# Substitutions in a minibinder against Mu-like prophage protein gp36

The target was Mu-like prophage protein gp36 from Hyphomicrobiales.

Target sequence: MTYATRADIEAIYGASHLATLVAHDVDLDVAVGRALDAAARQMEPYLRKRYRLPLPAGASQMLMQCAIDIACWQLAPAGDRISEQIEKRAKLRLEFLRELAAGKVDLVELDTYLLQPAAEGTVSEGSTSGASFSADQRRWPAGGDML

Starting binder: SNFSPELRKKFREIFYLLLDGEAREAVKLAREVLKKNPGNPAVKEKLLEIFEFYVRFNALFENEPAPPLGGEFMRRLKENLRAARELIEEIKSQ

Computed backbone of the complex, before any changes:
């Protein structure tokens, strides 16, 4: 499962972005594919803490952006060719993933995939988990731990 | 960047192994490159560039409280970082 494609990168950053990014003597399609696969593996521990995996393709634009920026940093030239902007973006996405896993931020579009019921005072926008779900829960599915 | 085609292929193979999370195999290949190119500062610099980036990037995941510990991911991560750090120290000590 990947959260982004080469086409997504080109749509956001331009068609020539990847060619200017890679410093190693590599096949660009192979390197980008491996980097996007690596980004998905690196995101999975954070996501698995809160969500049932796999998530649907395209479920979250924020996760797509995380995958893109993490992958692009791994493709960046080392030393004089590491773009500060590329590294900065990737680090911001990793911090977001840490905060997401810790419950400090939310992705409401993923509420139906939450593993655990919402904390006290949270208003659920989705259905509850388990056999007796209720929509009166706050930000996350209500109910006990039915997973 | 003035490396032979065969040496550039080796650097590419090392880079791909690191992307795949196969740092132990990448280190083995890097040591073969060092043996075949003893005392070559450009080769040492290129390998340091590749492996120092690998360590800097992957060390961001090493400080677990967010990702689940105890998984195969964390075990492999720690093994991979140890292997890469060992290689870096080996190169710098020469």
């Amino acid at each position: 499962m990947t959260y982004a494609t080469r086409a997504d990168i080109e749509a956001i950053y331009g068609a020539s972005h990847l060619a200017t990014l890679v410093a190693h003597d590599v096949d660009l399609d192979v390197a980008v594919g491996r980097a996007l696969d690596a980004a998905a593996r690196q995101m999975e521990p954070y996501l698995r803490k809160r969500y049932r995996l796999p998530l649907p393709a395209g479920a979250s634009q924020m996760l797509m952006q995380c995958a893109i920026d993490i992958a692009c940093w791994q493709l960046a030239p080392a030393g004089d060719r590491i773009s500060e902007q590329i590294e900065k973006r990737a680090k911001l996405r990793l911090e977001f993933l840490r905060e997401l896993a810790a419950g400090k931020v939310d992705l409401v579009e993923l509420d139906t995939y939450l593993l655990q019921p919402a904390a006290e005072g949270t208003v659920s926008e989705g259905s509850t988990s388990g056999a007796s779900f209720s929509a009166d829960q706050r930000r996350w599915p209500a109910g006990g731990d039915m997973l | 960047s003035n490396f032979s085609p065969e040496l550039r292929k080796k650097f590419r193979e090392i880079f791909y192994l690191l992307l795949d999370g196969e740092a132990r195999e990448a280190v083995k290949l890097a040591r073969e490159v060092l043996k075949k190119n003893p005392g070559n500062p450009a080769v040492k610099e290129k390998l340091l560039e590749i492996f120092e980036f690998y360590v800097r990037f992957n060390a961001l995941f090493e400080n677990e409280p967010a990702p689940p510990l105890g998984g195969e991911f964390m075990r492999r991560l720690k093994e991979n970082l140890r292997a890469a750090r060992e290689l870096i120290e080996e190169i710098k000590s020469q």

All structures and binding outcomes here came from computational prediction, and none was measured in an experiment.

## R8S and P68R

Combining R8S in binder helix 1 with P68R in a loop was predicted to be strongly deleterious. R8 had formed a salt bridge with target D25, and P68 had rested against target P45. The variant could not be placed reliably on the target, and neither substitution could be blamed alone. The starting binder remained the template, meaning the best design so far.

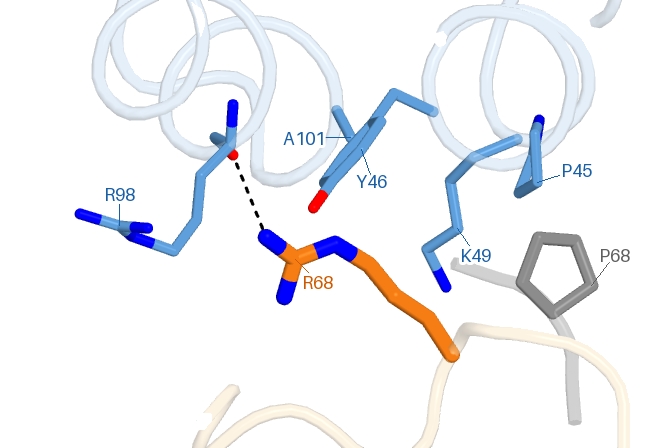
P68R near target P45, Y46 and K49, with the old side chain in gray, the new one in orange and target residues in blue. Only one of the repeated predictions is pictured each time, with dashes for its possible hydrogen bonds; the text goes by what most predictions agree on, which may be fewer bonds.

## R8Y

With R8Y alone, the binder was predicted to bind far worse, so the template kept R8. No dependable binding mode emerged. Tyrosine lacks the charge to pair with target D25, which suggested that this template relied on the salt bridge.

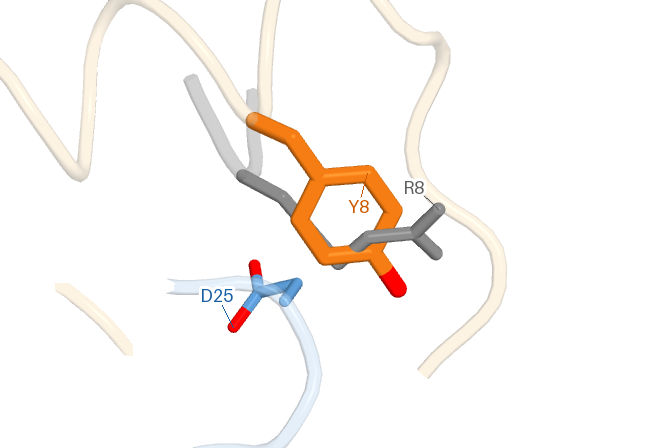
R8Y beside target D25.

## L19K and F57V

The predicted effect of L19K in helix 1 with F57V in helix 3 was strongly negative, and both were dropped. L19 had lain against target R34, A35 and Q74, while F57 had covered target Q42, I70, W73 and Q74. With both patches altered and the resulting complex uncertain, the two effects could not be separated.

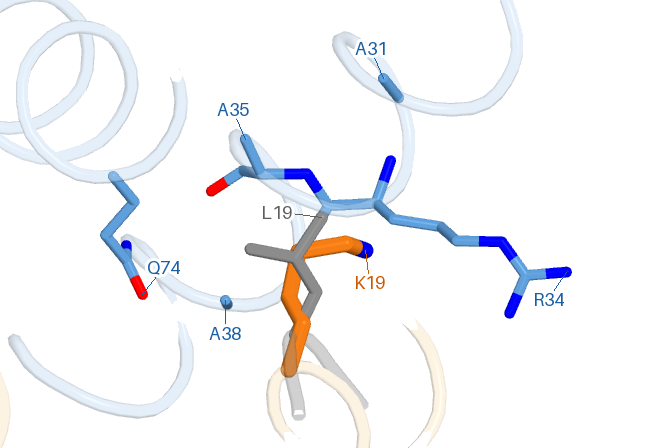
L19K overlaid on the template's pose, near target R34, A35 and Q74.

## P68E

The loop substitution P68E was predicted to be highly damaging and was discarded. As with the variant carrying arginine here, no reliable complex was obtained. Proline restrains the backbone and offered a nonpolar ring to target P45, and a flexible, charged residue may have served neither purpose.

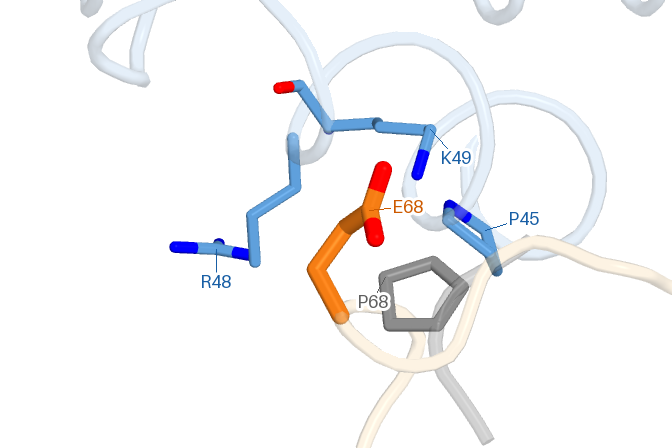
P68E superimposed on the template's pose, with target P45, R48 and K49.

## L19K

On its own, L19K was again predicted to be severely deleterious, so leucine stayed. Besides its side-chain packing, L19 had made a backbone hydrogen bond to target R41, whereas the variant had no trustworthy placement. Lysine would bring positive charge close to target R34 and probably suited the small nonpolar surface at target A35 poorly.

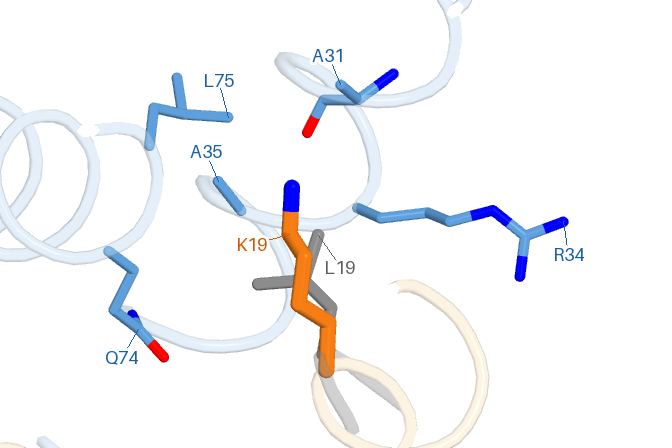
L19K laid onto the template's pose among target A31, R34, A35 and Q74.

## F53L

The modelled interface deteriorated sharply with F53L in helix 3, which was not kept. Phenylalanine had packed against target W73 and Q74, but leucine only grazed them and target A76. Binder L19 also lost its contact with target Q74. In this template, a smaller hydrophobic side chain apparently could not fill the space left by the ring.

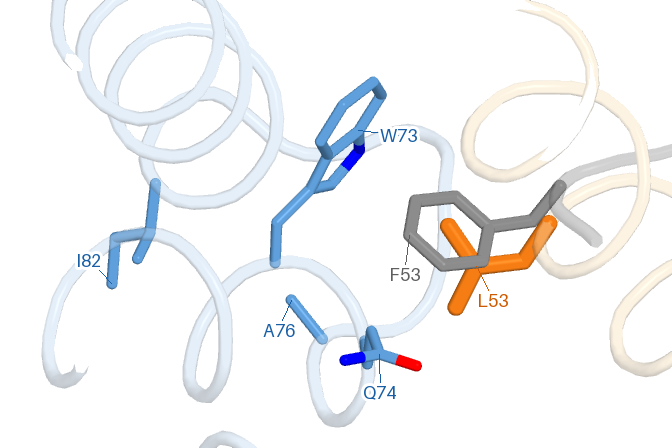
F53L facing target W73, Q74 and A76.

## F57R

F57R was predicted to be beneficial, and this variant became the template. Of phenylalanine's packing partners, arginine retained only target W73, but it added hydrogen bonds to the backbone of target W73, A76 and P77. A target helix gives way to a loop there, and such places often expose carbonyl oxygens that suit a guanidinium group, a plausible source of the gain.

Elsewhere, binder N58 and F73 picked up contacts with target Q42. Binder L19 left target Q74, and binder F53 left both target W73 and Q74.

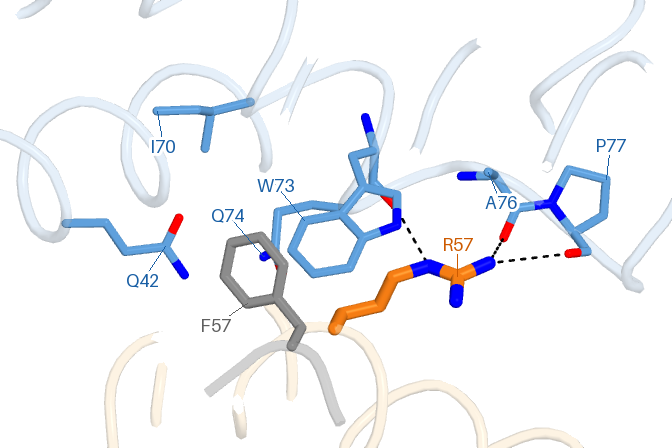
F57R with target W73, Q74, A76 and P77.

## R57S

Replacing the new arginine through R57S had a large negative predicted effect, and R57 was retained. Serine still touched target W73 but made none of the hydrogen bonds to the target backbone, presumably for lack of reach. New contacts from binder F53 to target Q74 and from binder E64 to target Y46 did not compensate.

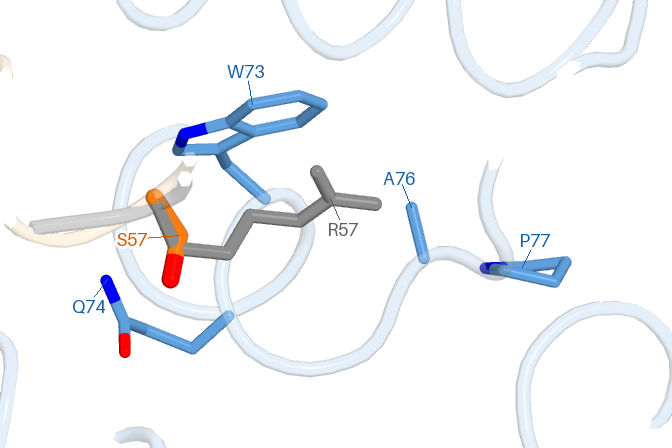
R57S next to target W73, Q74, A76 and P77.

## N63E

N63E, at the end of helix 3, was predicted to be advantageous and joined F57R in the template. Neither asparagine nor glutamate touched the target consistently, so direct contacts did not explain the result. The differences lay elsewhere: binder L19 regained target Q74, and binder R57 exchanged its hydrogen bonds to the backbone of target W73 and P77 for bonding to that of Q74.

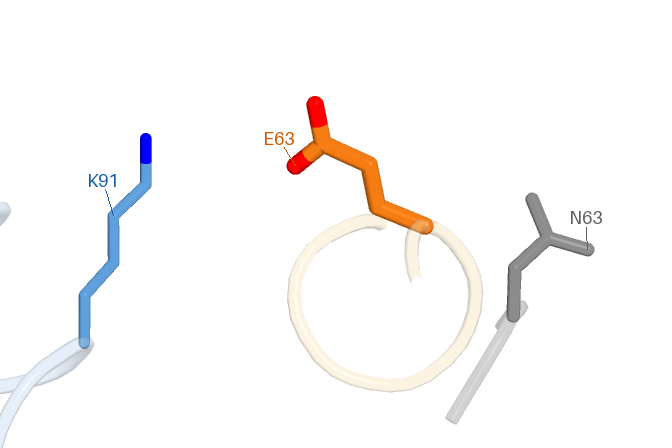
N63E near target K91, with the previous binder overlaid on the new pose.

## F53D and E64Y

The modelled interface improved when F53D in helix 3 was paired with E64Y in the following loop, and both were carried forward. E64 had lacked a steady partner, whereas Y64 lay against target K91, L94, E95 and R98 and hydrogen-bonded through its backbone to target Y46. An aromatic ring can pack well on leucine and on the aliphatic stems of charged residues. F53 had by then been resting on target P77 and A78, while D53 only brushed A78.

The binder also shifted, bringing its R57 to target L75 and its L60 to target W73. Binder L19 lost target Q74, binder R56 its salt bridge to target E87, and binder N58 its hydrogen bond to target Q42. Neither substitution was tested alone, so the credit belonged to the pair.

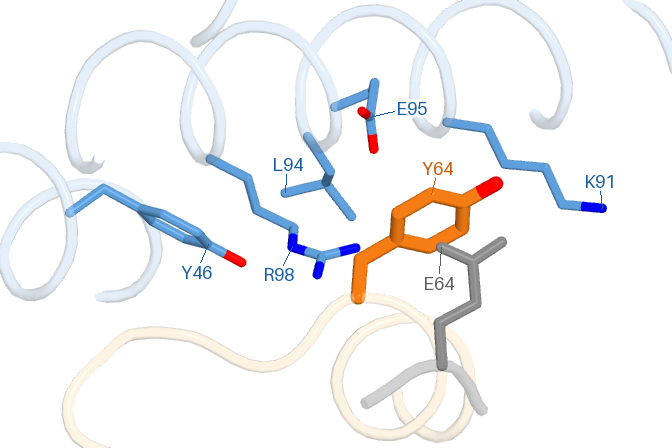
E64Y among target Y46, K91, L94, E95 and R98, with the previous binder laid onto the new pose.

## F61Y

F61Y in helix 3 was predicted to be neutral, leaving the template unchanged. Both rings packed against target Q42 and L94. Tyrosine added a hydrogen bond to Q42 and traded target I70 for Y46, while binder L19 recovered target Q74. The site seemed to accommodate a hydroxyl without any net reward.

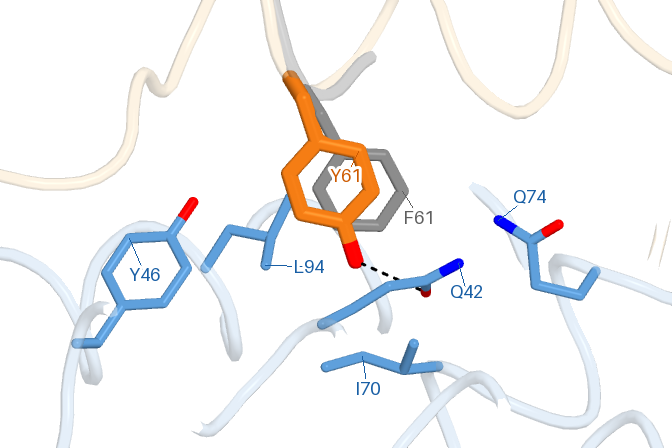
F61Y surrounded by target Q42, Y46, I70 and L94.

## L60W

The L60W variant, altered in helix 3, was predicted to bind much worse and was set aside. Leucine had fitted among target W73, K91 and L94, whereas tryptophan lay against target Y46 and L94 in a displaced pose. Binder R57 lost its hold on target L75, and gains such as a salt bridge from binder E63 to target K91 did not make up for the disruption. The indole was probably too bulky for leucine's place.

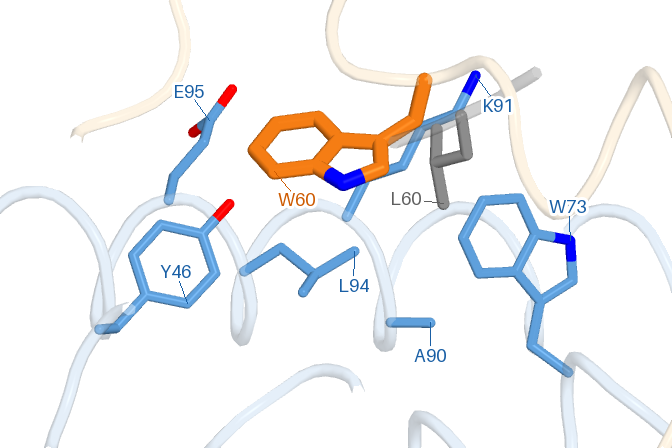
L60W with target Y46, W73, K91 and L94.

## R57V and F61I

Together, R57V and F61I were predicted to be very damaging, and neither was adopted. Valine still packed against target W73 and Q74, but its side chain could not hydrogen-bond to the backbone of target Q74, L75 and A76. Isoleucine kept target Q42 while losing I70 and L94, and the binder moved. Both short, branched residues reached less of the target, although their shares of the damage were unresolved.

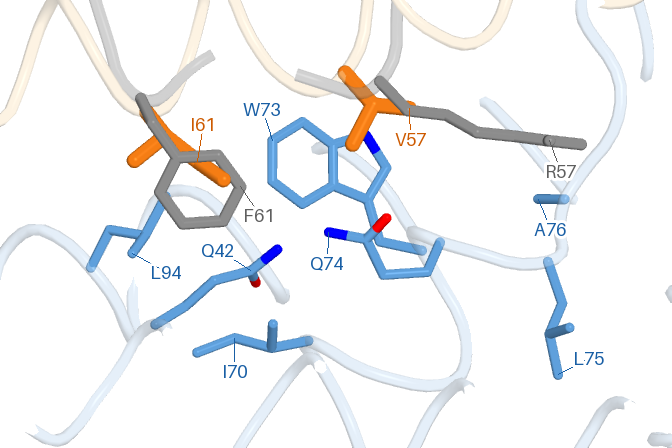
R57V and F61I opposite target Q42, I70, W73, Q74 and L94.

## L19D

For L19D, the predicted effect was strongly negative, and the template stood. Leucine had been packing against target R34 and A35, but the variant gave no credible complex, even though aspartate might have been expected to attract R34. Since both charges fared badly at this position, the likely requirement was nonpolar packing.

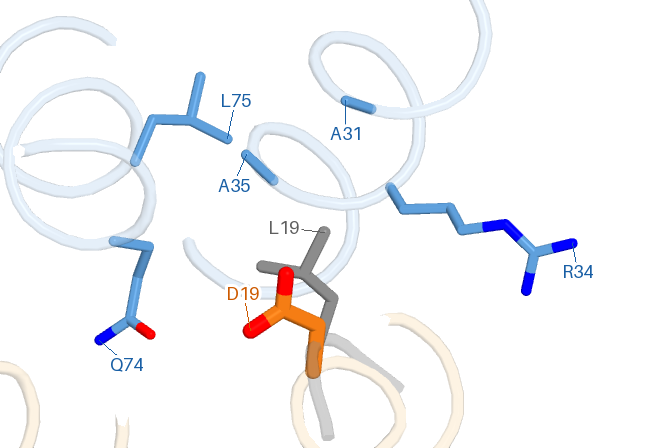
L19D placed on the template's pose, near target A31, R34 and A35.

## E63M

E63M was predicted to be tolerated but offered no advantage, so E63 stayed. Glutamate had only skimmed target K91 and R98, and methionine just reached R98. Binder L19 and F61 gained some packing around target Q74, to no net effect. A negative charge therefore seemed unnecessary at this peripheral position.

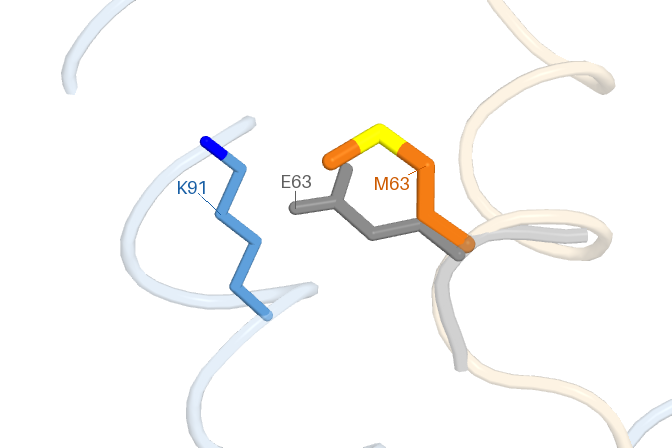
E63M beside target K91.

## Y64F

Removing the hydroxyl with Y64F was predicted to be neutral, and the template kept tyrosine. Phenylalanine preserved the backbone hydrogen bond to target Y46 and the packing against target K91, L94 and E95, though not R98. This suggested that the ring mattered more than its hydroxyl.

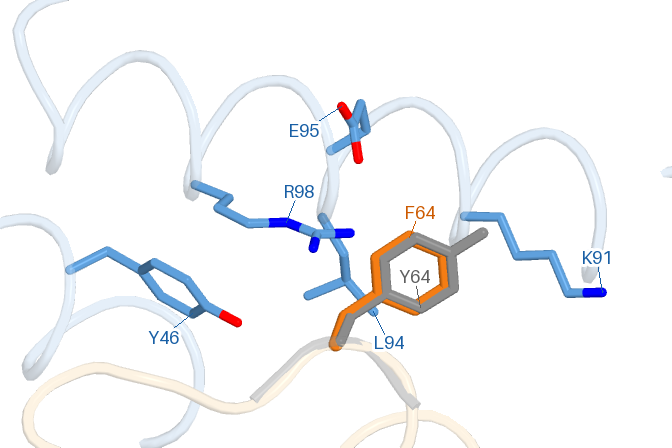
Y64F with target Y46, K91, L94, E95 and R98.

## R8N

The R8N variant was predicted to bind about as well as the template and did not replace it. In this template R8 made only glancing contact with target D25, as did asparagine. That may explain the contrast with R8Y, which had removed an intact salt bridge, although the replacement residue also differed.

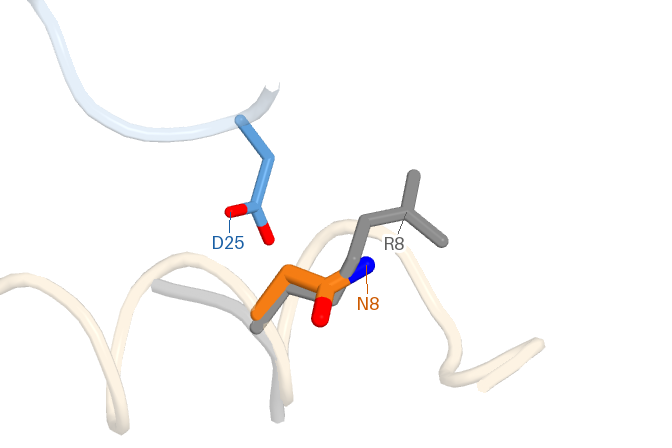
R8N near target D25.

## F73M

The modelled interface deteriorated with F73M in helix 4, so phenylalanine was retained. Its ring had spanned target Q42 and P45, while methionine touched only P45. Binder N58 also lost its hydrogen bond to target Q74, though binder L19 and F61 gained some packing. A broad, rigid ring probably covered this helical surface better than a flexible chain.

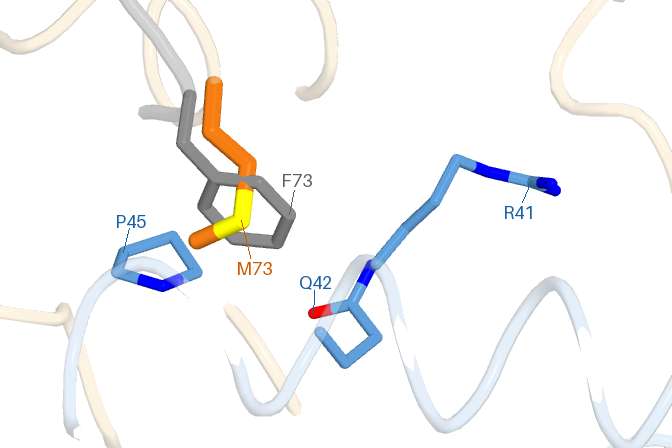
F73M facing target R41, Q42 and P45.

## The resulting design

The best design overall carried F53D, F57R, N63E and E64Y. It was predicted to bind far better than the starting binder, with a confidently modelled interface.

Final binder: SNFSPELRKKFREIFYLLLDGEAREAVKLAREVLKKNPGNPAVKEKLLEIFEDYVRRNALFEEYPAPPLGGEFMRRLKENLRAARELIEEIKSQ

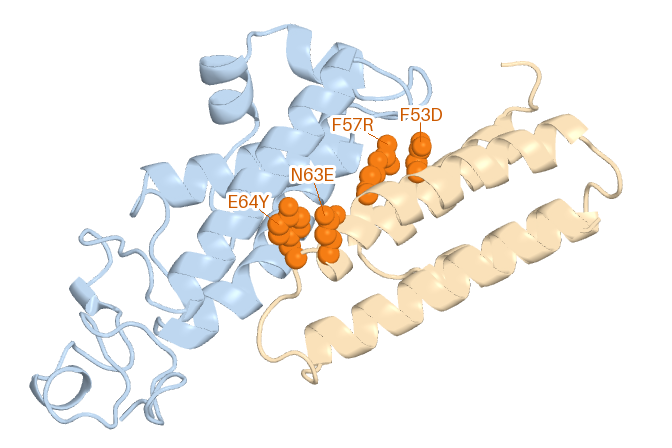
The whole final complex, with the target in pale blue, the binder in pale orange and side chains that differ from the start as orange spheres.

## What this target wants from a binder

On binder helix 3, the predictions favored arginine at 57, long enough to lie along target W73 and donate hydrogen bonds to the backbone of target Q74 to A76. Beside it, they favored a medium-sized hydrophobic residue at 60 and aromatic rings at 61 and loop position 64, all meeting target L94. Phenylalanine and tyrosine served about equally at those aromatic positions.

On helix 1, the predictions favored leucine at 19 against target R34 and A35. Binder R12, F15, Y16 and D20 also contacted the target between D25 and R41, but were never varied. Near target P45, the preferred binder residues were phenylalanine at 73 and, at least in the starting template, proline at 68.

The changes to avoid were charge at binder 19 or 68, a short side chain at 57, tryptophan at 60 and, less severely, methionine at 73. Binder positions 8 and 53 appeared to depend on context: substitutions were predicted to be damaging while they engaged target D25 and W73, respectively, but different ones were accommodated once those contacts had faded.